A binder for this site on small ubiquitin-like modifier 1 (SUMO1) faces a mixed chemical surface. A helix, a neighboring strand and their loops present charged side chains, nonpolar patches and exposed backbone close together, and any polar group the binder covers needs a partner in place of the water it loses.

The target sequence is: MSETPADNHNGEQEQQQENKDQDQPQSLQLKVKNAEGKEVMFKLKRGTPLRKLMDAYCTREGLPSDGVRFLYDGERINRDSTPQELDMQDQDEIDALVEQTGGCGLF

The starting design, a helical minibinder of 92 residues, is: SERAERIVRRIERLLREKMEQLRKKIREQGEPDPDDVILLFILSAMLKQLEEYRRRGPSDNMRRLFRSLARKLREYDDELLDRIARLFERMA

All structures and outcomes here come from computed models of the complex, not from measurements. Each mutant is compared with the reference, meaning the best design so far.

What happens on changing Lys48 to Leu in the binder's second helix, where the lysine has no steady contact with the target? The mutant ranks about the same, and the starting design remains the reference. The leucine rests against target Arg60, but this added contact appears to be worth little.

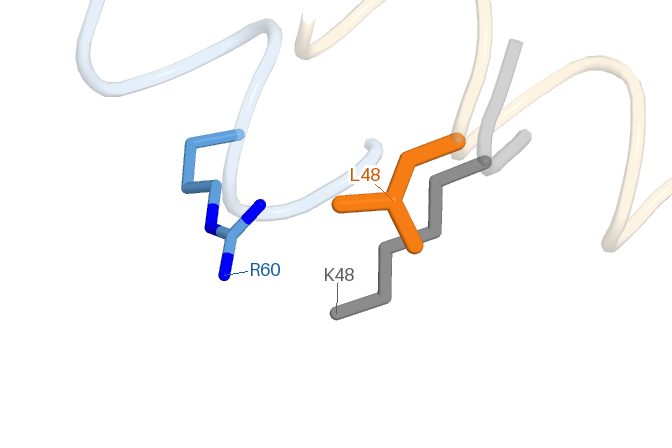
Lys48 to Leu near target Arg60, with the old side chain in gray, the new one in orange and target residues in blue. Dashes in these pictures mark polar contacts in a single prediction; the text follows the consensus of the predictions, so the two can differ.

Binder Glu75, in the third helix, forms a salt bridge with target Arg51 and lies near the like charge of Asp55. What does Glu75 to Asp do? The modelled interface improves, and this mutant becomes the reference. Asp75 pairs with both Arg51 and Lys52 of the target, and binder Tyr76 gains contact with Lys52. The shorter side chain probably places the same charge more favorably.

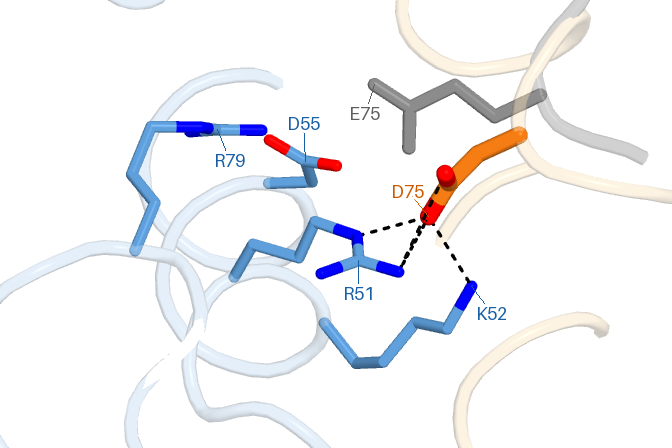
Glu75 to Asp, with target Arg51, Lys52, Asp55 and Arg79.

How does Asp33 to Asn fare, in a binder loop where the aspartate forms a salt bridge with target Lys45? It ranks far lower, and the model cannot place the binder with confidence. Asparagine is similar in size but neutral, which suggests that the charge matters here.

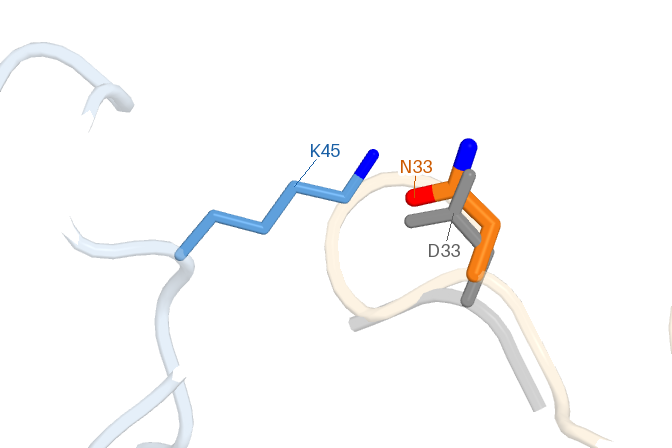
Asp33 to Asn, overlaid on the reference pose beside target Lys45.

In the third helix, binder Lys72 lies against target Asp55 and hydrogen-bonds to Ser65. What follows from Lys72 to Ile? On this reference, the mutant underperforms badly in silico and is set aside. No reliable binding geometry emerges. Isoleucine cannot make the side-chain hydrogen bond, but the contacts do not establish that as the cause.

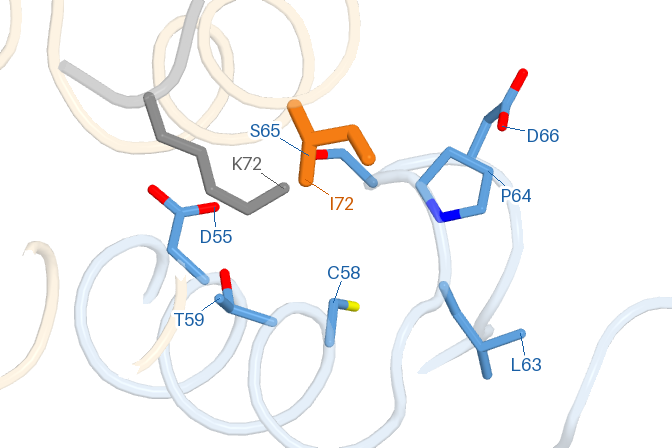
Lys72 to Ile, overlaid on the reference pose near target Asp55, Thr59 and Ser65.

What is the effect of Asp75 to Gly, at the binder position that now pairs with target Arg51 and Lys52? By the model, the mutant is far less likely to bind. Glycine keeps no steady contact with the target. Losing the charge pairing is the likely cost, and glycine's flexibility may also loosen the helix.

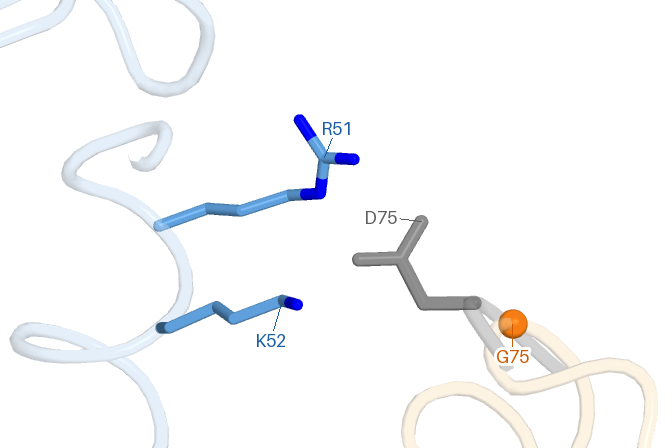
Asp75 to Gly, with target Arg51 and Lys52.

Binder Ala45, in the second helix, sits against target Thr59 and Arg60. How does the design respond to Ala45 to Tyr? It falls far below the reference, with no dependable placement on the target. A plausible reading is that a space suited to a methyl group cannot take an aromatic ring.

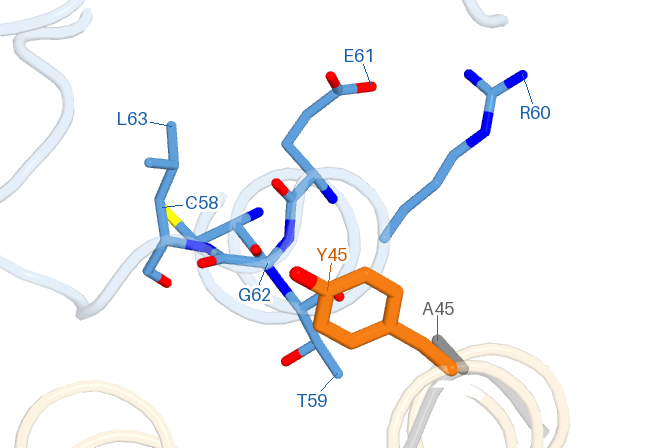
Ala45 to Tyr, overlaid on the reference pose near target Thr59, Arg60 and Gly62.

What comes of Asn61 to His, where the binder's third helix makes no lasting contact through the asparagine? The mutant ranks higher and takes over as the reference, with Asp75 retained. His61 hydrogen-bonds to the backbone of target Gly62. Its ring seems to bring a polar group within reach of a loop that asparagine does not engage.

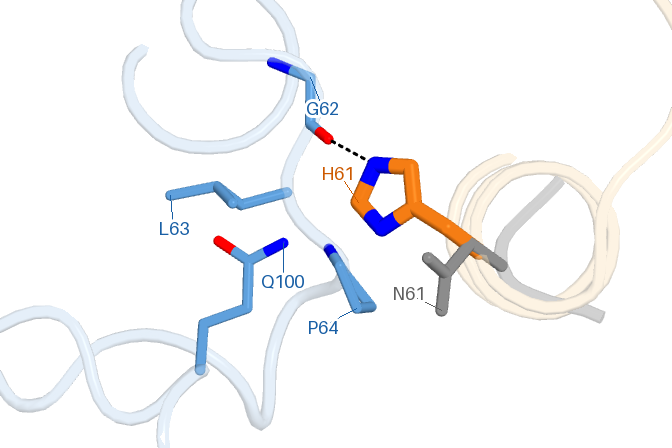
Asn61 to His, with target Gly62, Leu63, Pro64 and Gln100.

Back at the binder's salt bridge to target Lys45, what does Asp33 to His do? The edit is expected to hurt greatly, and the predicted arrangement of the complex is uncertain. Histidine, like asparagine, offers hydrogen bonding without a negative charge, so polarity alone is apparently not enough.

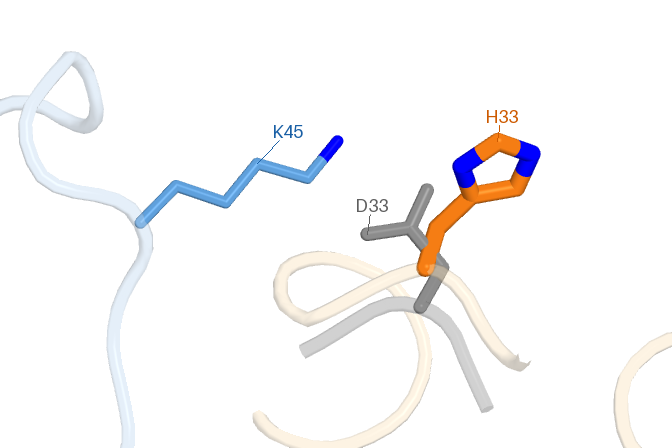
Asp33 to His, overlaid on the reference pose beside target Lys45.

Binder Leu65, in the third helix, covers Gly62 and Leu63 in the target loop. How does Leu65 to Val compare? The modelled interface deteriorates sharply. Valine touches only Leu63, and hydrogen bonds disappear between binder Gln49 and the target Arg60 backbone and between binder Ser68 and target Ser65. Leucine's extra reach may help seat the neighboring polar groups as well.

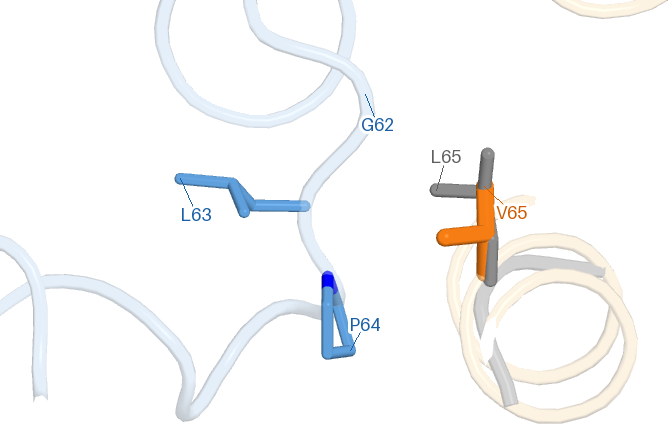
Leu65 to Val, with target Gly62, Leu63 and Pro64.

What about Phe41 to Arg, in the binder's second helix, where the ring nestles among target Phe42, Ala56 and Arg60? This mutant ranks far lower and yields no trustworthy pose. Arginine probably gives up aromatic packing while bringing a positive charge close to that of Arg60.

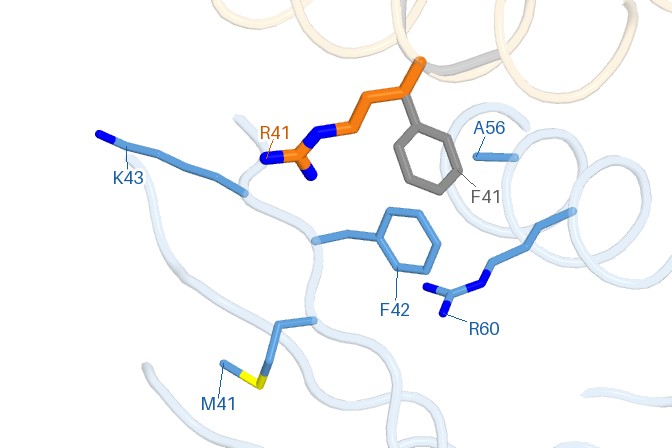
Phe41 to Arg, overlaid on the reference pose among target Phe42, Ala56 and Arg60.

With His61 in the binder, Asp75 pairs with target Arg51 and lies near target Asp55. How does Asp75 to Gly fare in this setting? It again underperforms by a wide margin in silico. The position loses steady contact, and binder Tyr76 comes away from target Lys52. Any relief from repulsion by Asp55 seems small beside these losses.

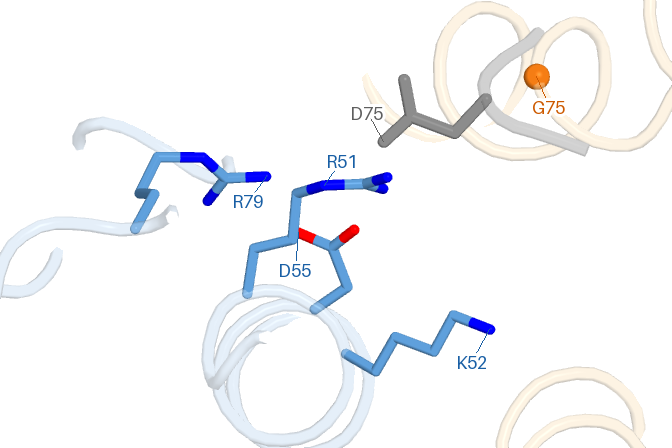
Asp75 to Gly, with target Arg51, Lys52, Asp55 and Arg79.

Binder Pro34 begins the second helix and lies along the target strand at Lys43, Leu44 and Lys45. What does Pro34 to Glu bring? The mutant ranks lower. The binder shifts, and Glu34 touches target Lys45 and Thr48, hydrogen-bonding to the Lys45 backbone and to Thr48. Binder Asp33 and Asp35 both lose their salt bridges to Lys45. New contacts, including a bridge from Asp35 to target Lys52, apparently do not make up the difference.

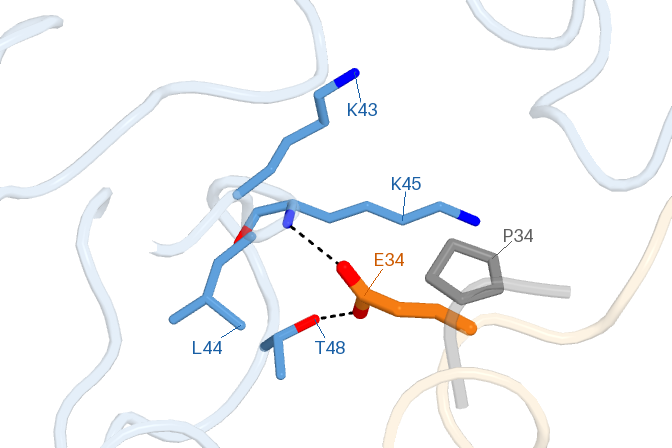
Pro34 to Glu, with the old binder overlaid on the new pose beside target Lys43, Leu44, Lys45 and Thr48.

From the second helix, binder Gln49 hydrogen-bonds to the target backbone at Thr59 and Arg60 and touches Gly62. Where does Gln49 to Thr leave the design? The model rates it much less likely to bind and finds no convincing way to dock it. Threonine is also polar, but is probably too short to reach the same backbone groups.

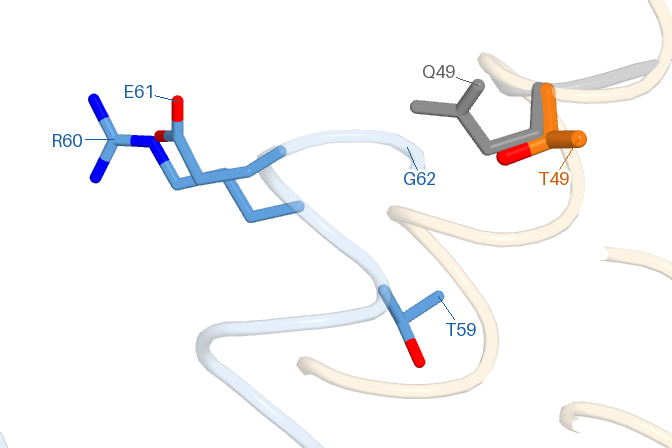
Gln49 to Thr, overlaid on the reference pose near target Thr59, Arg60 and Gly62.

How does His61 to Thr turn out, given the binder histidine's hydrogen bond to the backbone of target Gly62? The modelled interface deteriorates. Threonine, like the original asparagine, makes no steady contact, which supports the idea that histidine's reach to the backbone is what counts.

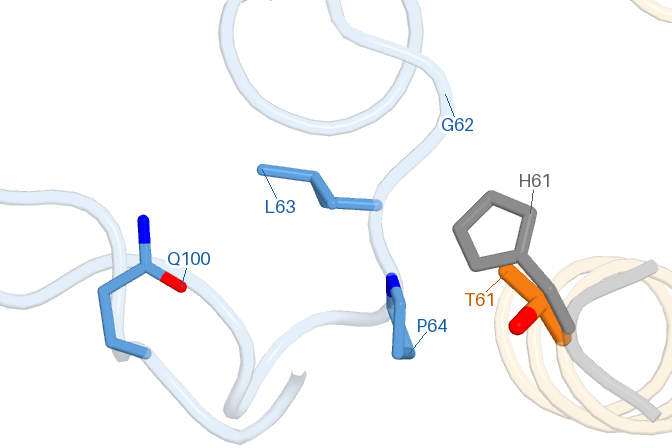
His61 to Thr, with target Gly62, Leu63, Pro64 and Gln100.

Binder Lys72 still touches target Asp55 and hydrogen-bonds to Ser65. What does Lys72 to Ile do on the present reference? It outperforms in silico and is carried forward with Asp75 and His61. Ile72 stays against Asp55 without the hydrogen bond, and binder Asp75 gains packing against target Arg51, perhaps a sign of a closer fit. Only His61 distinguishes this mutant from the earlier Ile72 mutant, so its hold on the same target loop may make the lysine's bond dispensable.

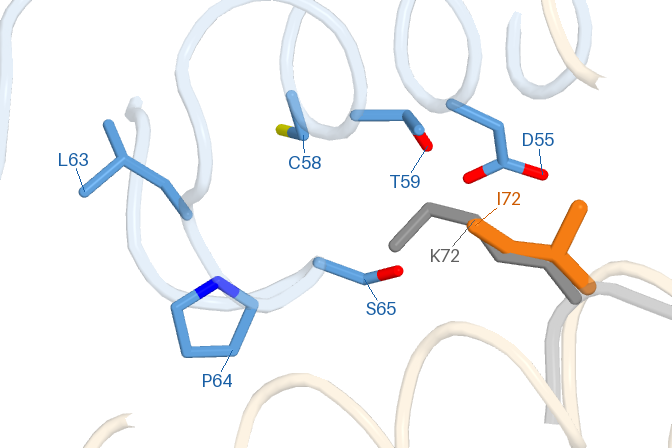
Lys72 to Ile, with target Asp55, Thr59 and Ser65.

In the third helix, binder Arg64 leans on target Pro64. What results from Arg64 to Tyr? The edit is expected to hurt. Tyrosine keeps the Pro64 contact and adds a hydrogen bond to target Asp66, but binder Asp75 loses its packing against target Arg51. A local gain may come at the expense of fit farther along the helix.

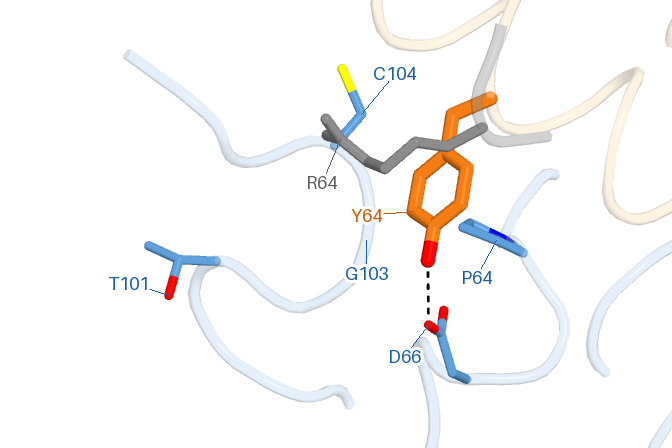
Arg64 to Tyr, with target Pro64, Asp66 and Thr101.

Binder Asp35, early in the second helix, lies against target Lys45 in a salt bridge and hydrogen-bonds to Thr48. How does Asp35 to Glu rank? It comes out far lower. Glu35 engages Thr48 but no longer Lys45. Binder Ile38 trades target Phe42 and Ala56 for Leu44, and binder Asp75 loses its packing against target Arg51. Since the charge is unchanged, the extra length probably upsets the fit.

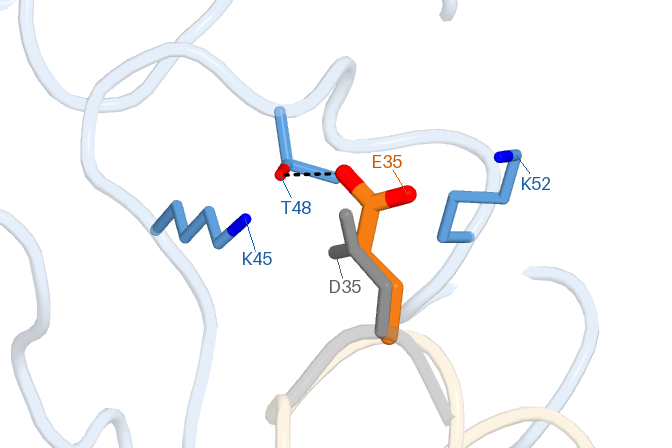
Asp35 to Glu, with target Lys45, Thr48 and Lys52.

What happens with His61 to Phe, which exchanges the binder ring bonded to the target Gly62 backbone for another aromatic ring? The modelled interface deteriorates severely. Phenylalanine settles against target Leu63 and Pro64 with no hydrogen bond. Binder Ile38 again leaves target Phe42 and Ala56 for Leu44, and binder Asp75 loses its packing against target Arg51. Nonpolar bulk here seems to disturb distant parts of the interface.

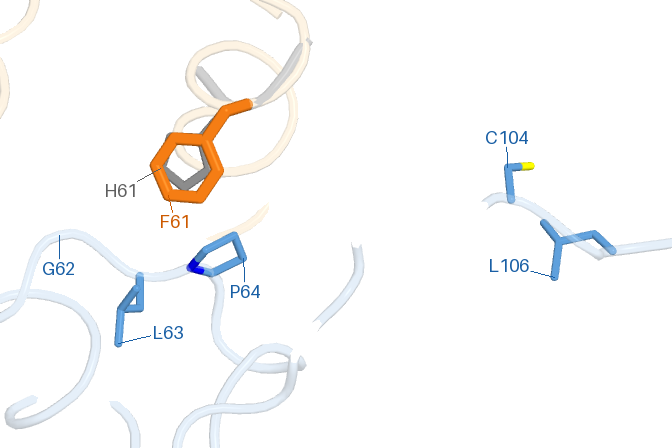
His61 to Phe, with target Gly62, Leu63 and Pro64.

Binder Phe41 remains among target Phe42, Ala56 and Arg60. What is the effect of Phe41 to Tyr? The mutant is far less likely to bind, by the model, and its position on the target is unresolved. Tyrosine adds only a hydroxyl, which may find neither room nor a hydrogen-bond partner there.

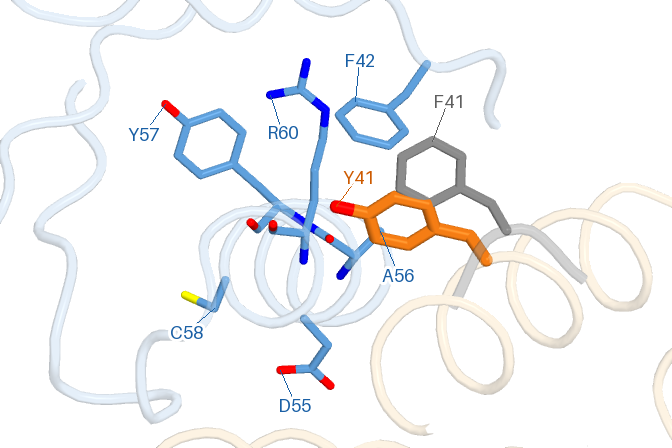
Phe41 to Tyr, overlaid on the reference pose among target Phe42, Ala56, Tyr57 and Arg60.

The best design overall combines Glu75 to Asp, Asn61 to His and Lys72 to Ile. It ranks far higher than the start, and its interface is predicted with confidence.

Its sequence is: SERAERIVRRIERLLREKMEQLRKKIREQGEPDPDDVILLFILSAMLKQLEEYRRRGPSDHMRRLFRSLARILRDYDDELLDRIARLFERMA

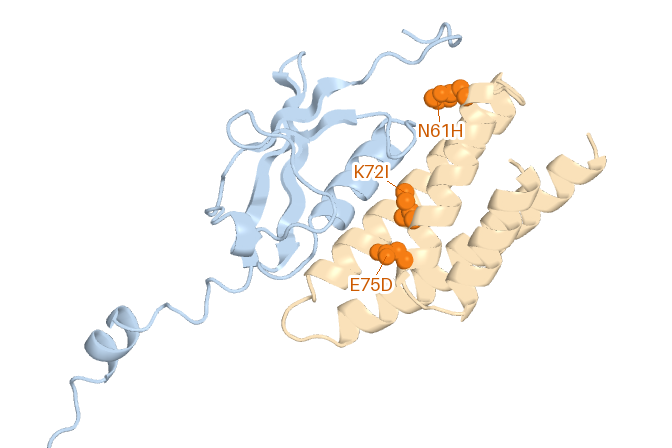
The final complex, with the target in pale blue, the binder in pale orange and side chains that differ from the start as orange spheres.

Against this target, the predictions favor a snug nonpolar center flanked by short acidic side chains. At the center, binder Ile38 and Phe41 meet target Phe42 and Ala56. Phenylalanine is preferred to arginine or tyrosine at position 41, and nearby position 45 does better with small alanine than with tyrosine. On the flanks, binder Asp33 and Asp35 pair with target Lys45, Pro34 between them lies along the strand, and Asp75 pairs with target Arg51. Aspartate outranks glutamate at both 35 and 75.

Along target Thr59 to Ser65, the models favor side chains that reach the backbone with hydrogen bonds, notably binder Gln49 and His61, together with the full length of Leu65 for packing. Isoleucine is favored at binder position 72 only in the design that also carries His61. The predictions argue against removing the flanking charges, shortening the side chains at 49, 61 and 65, crowding the center with larger or polar groups, and adding a local contact at the cost of established ones elsewhere.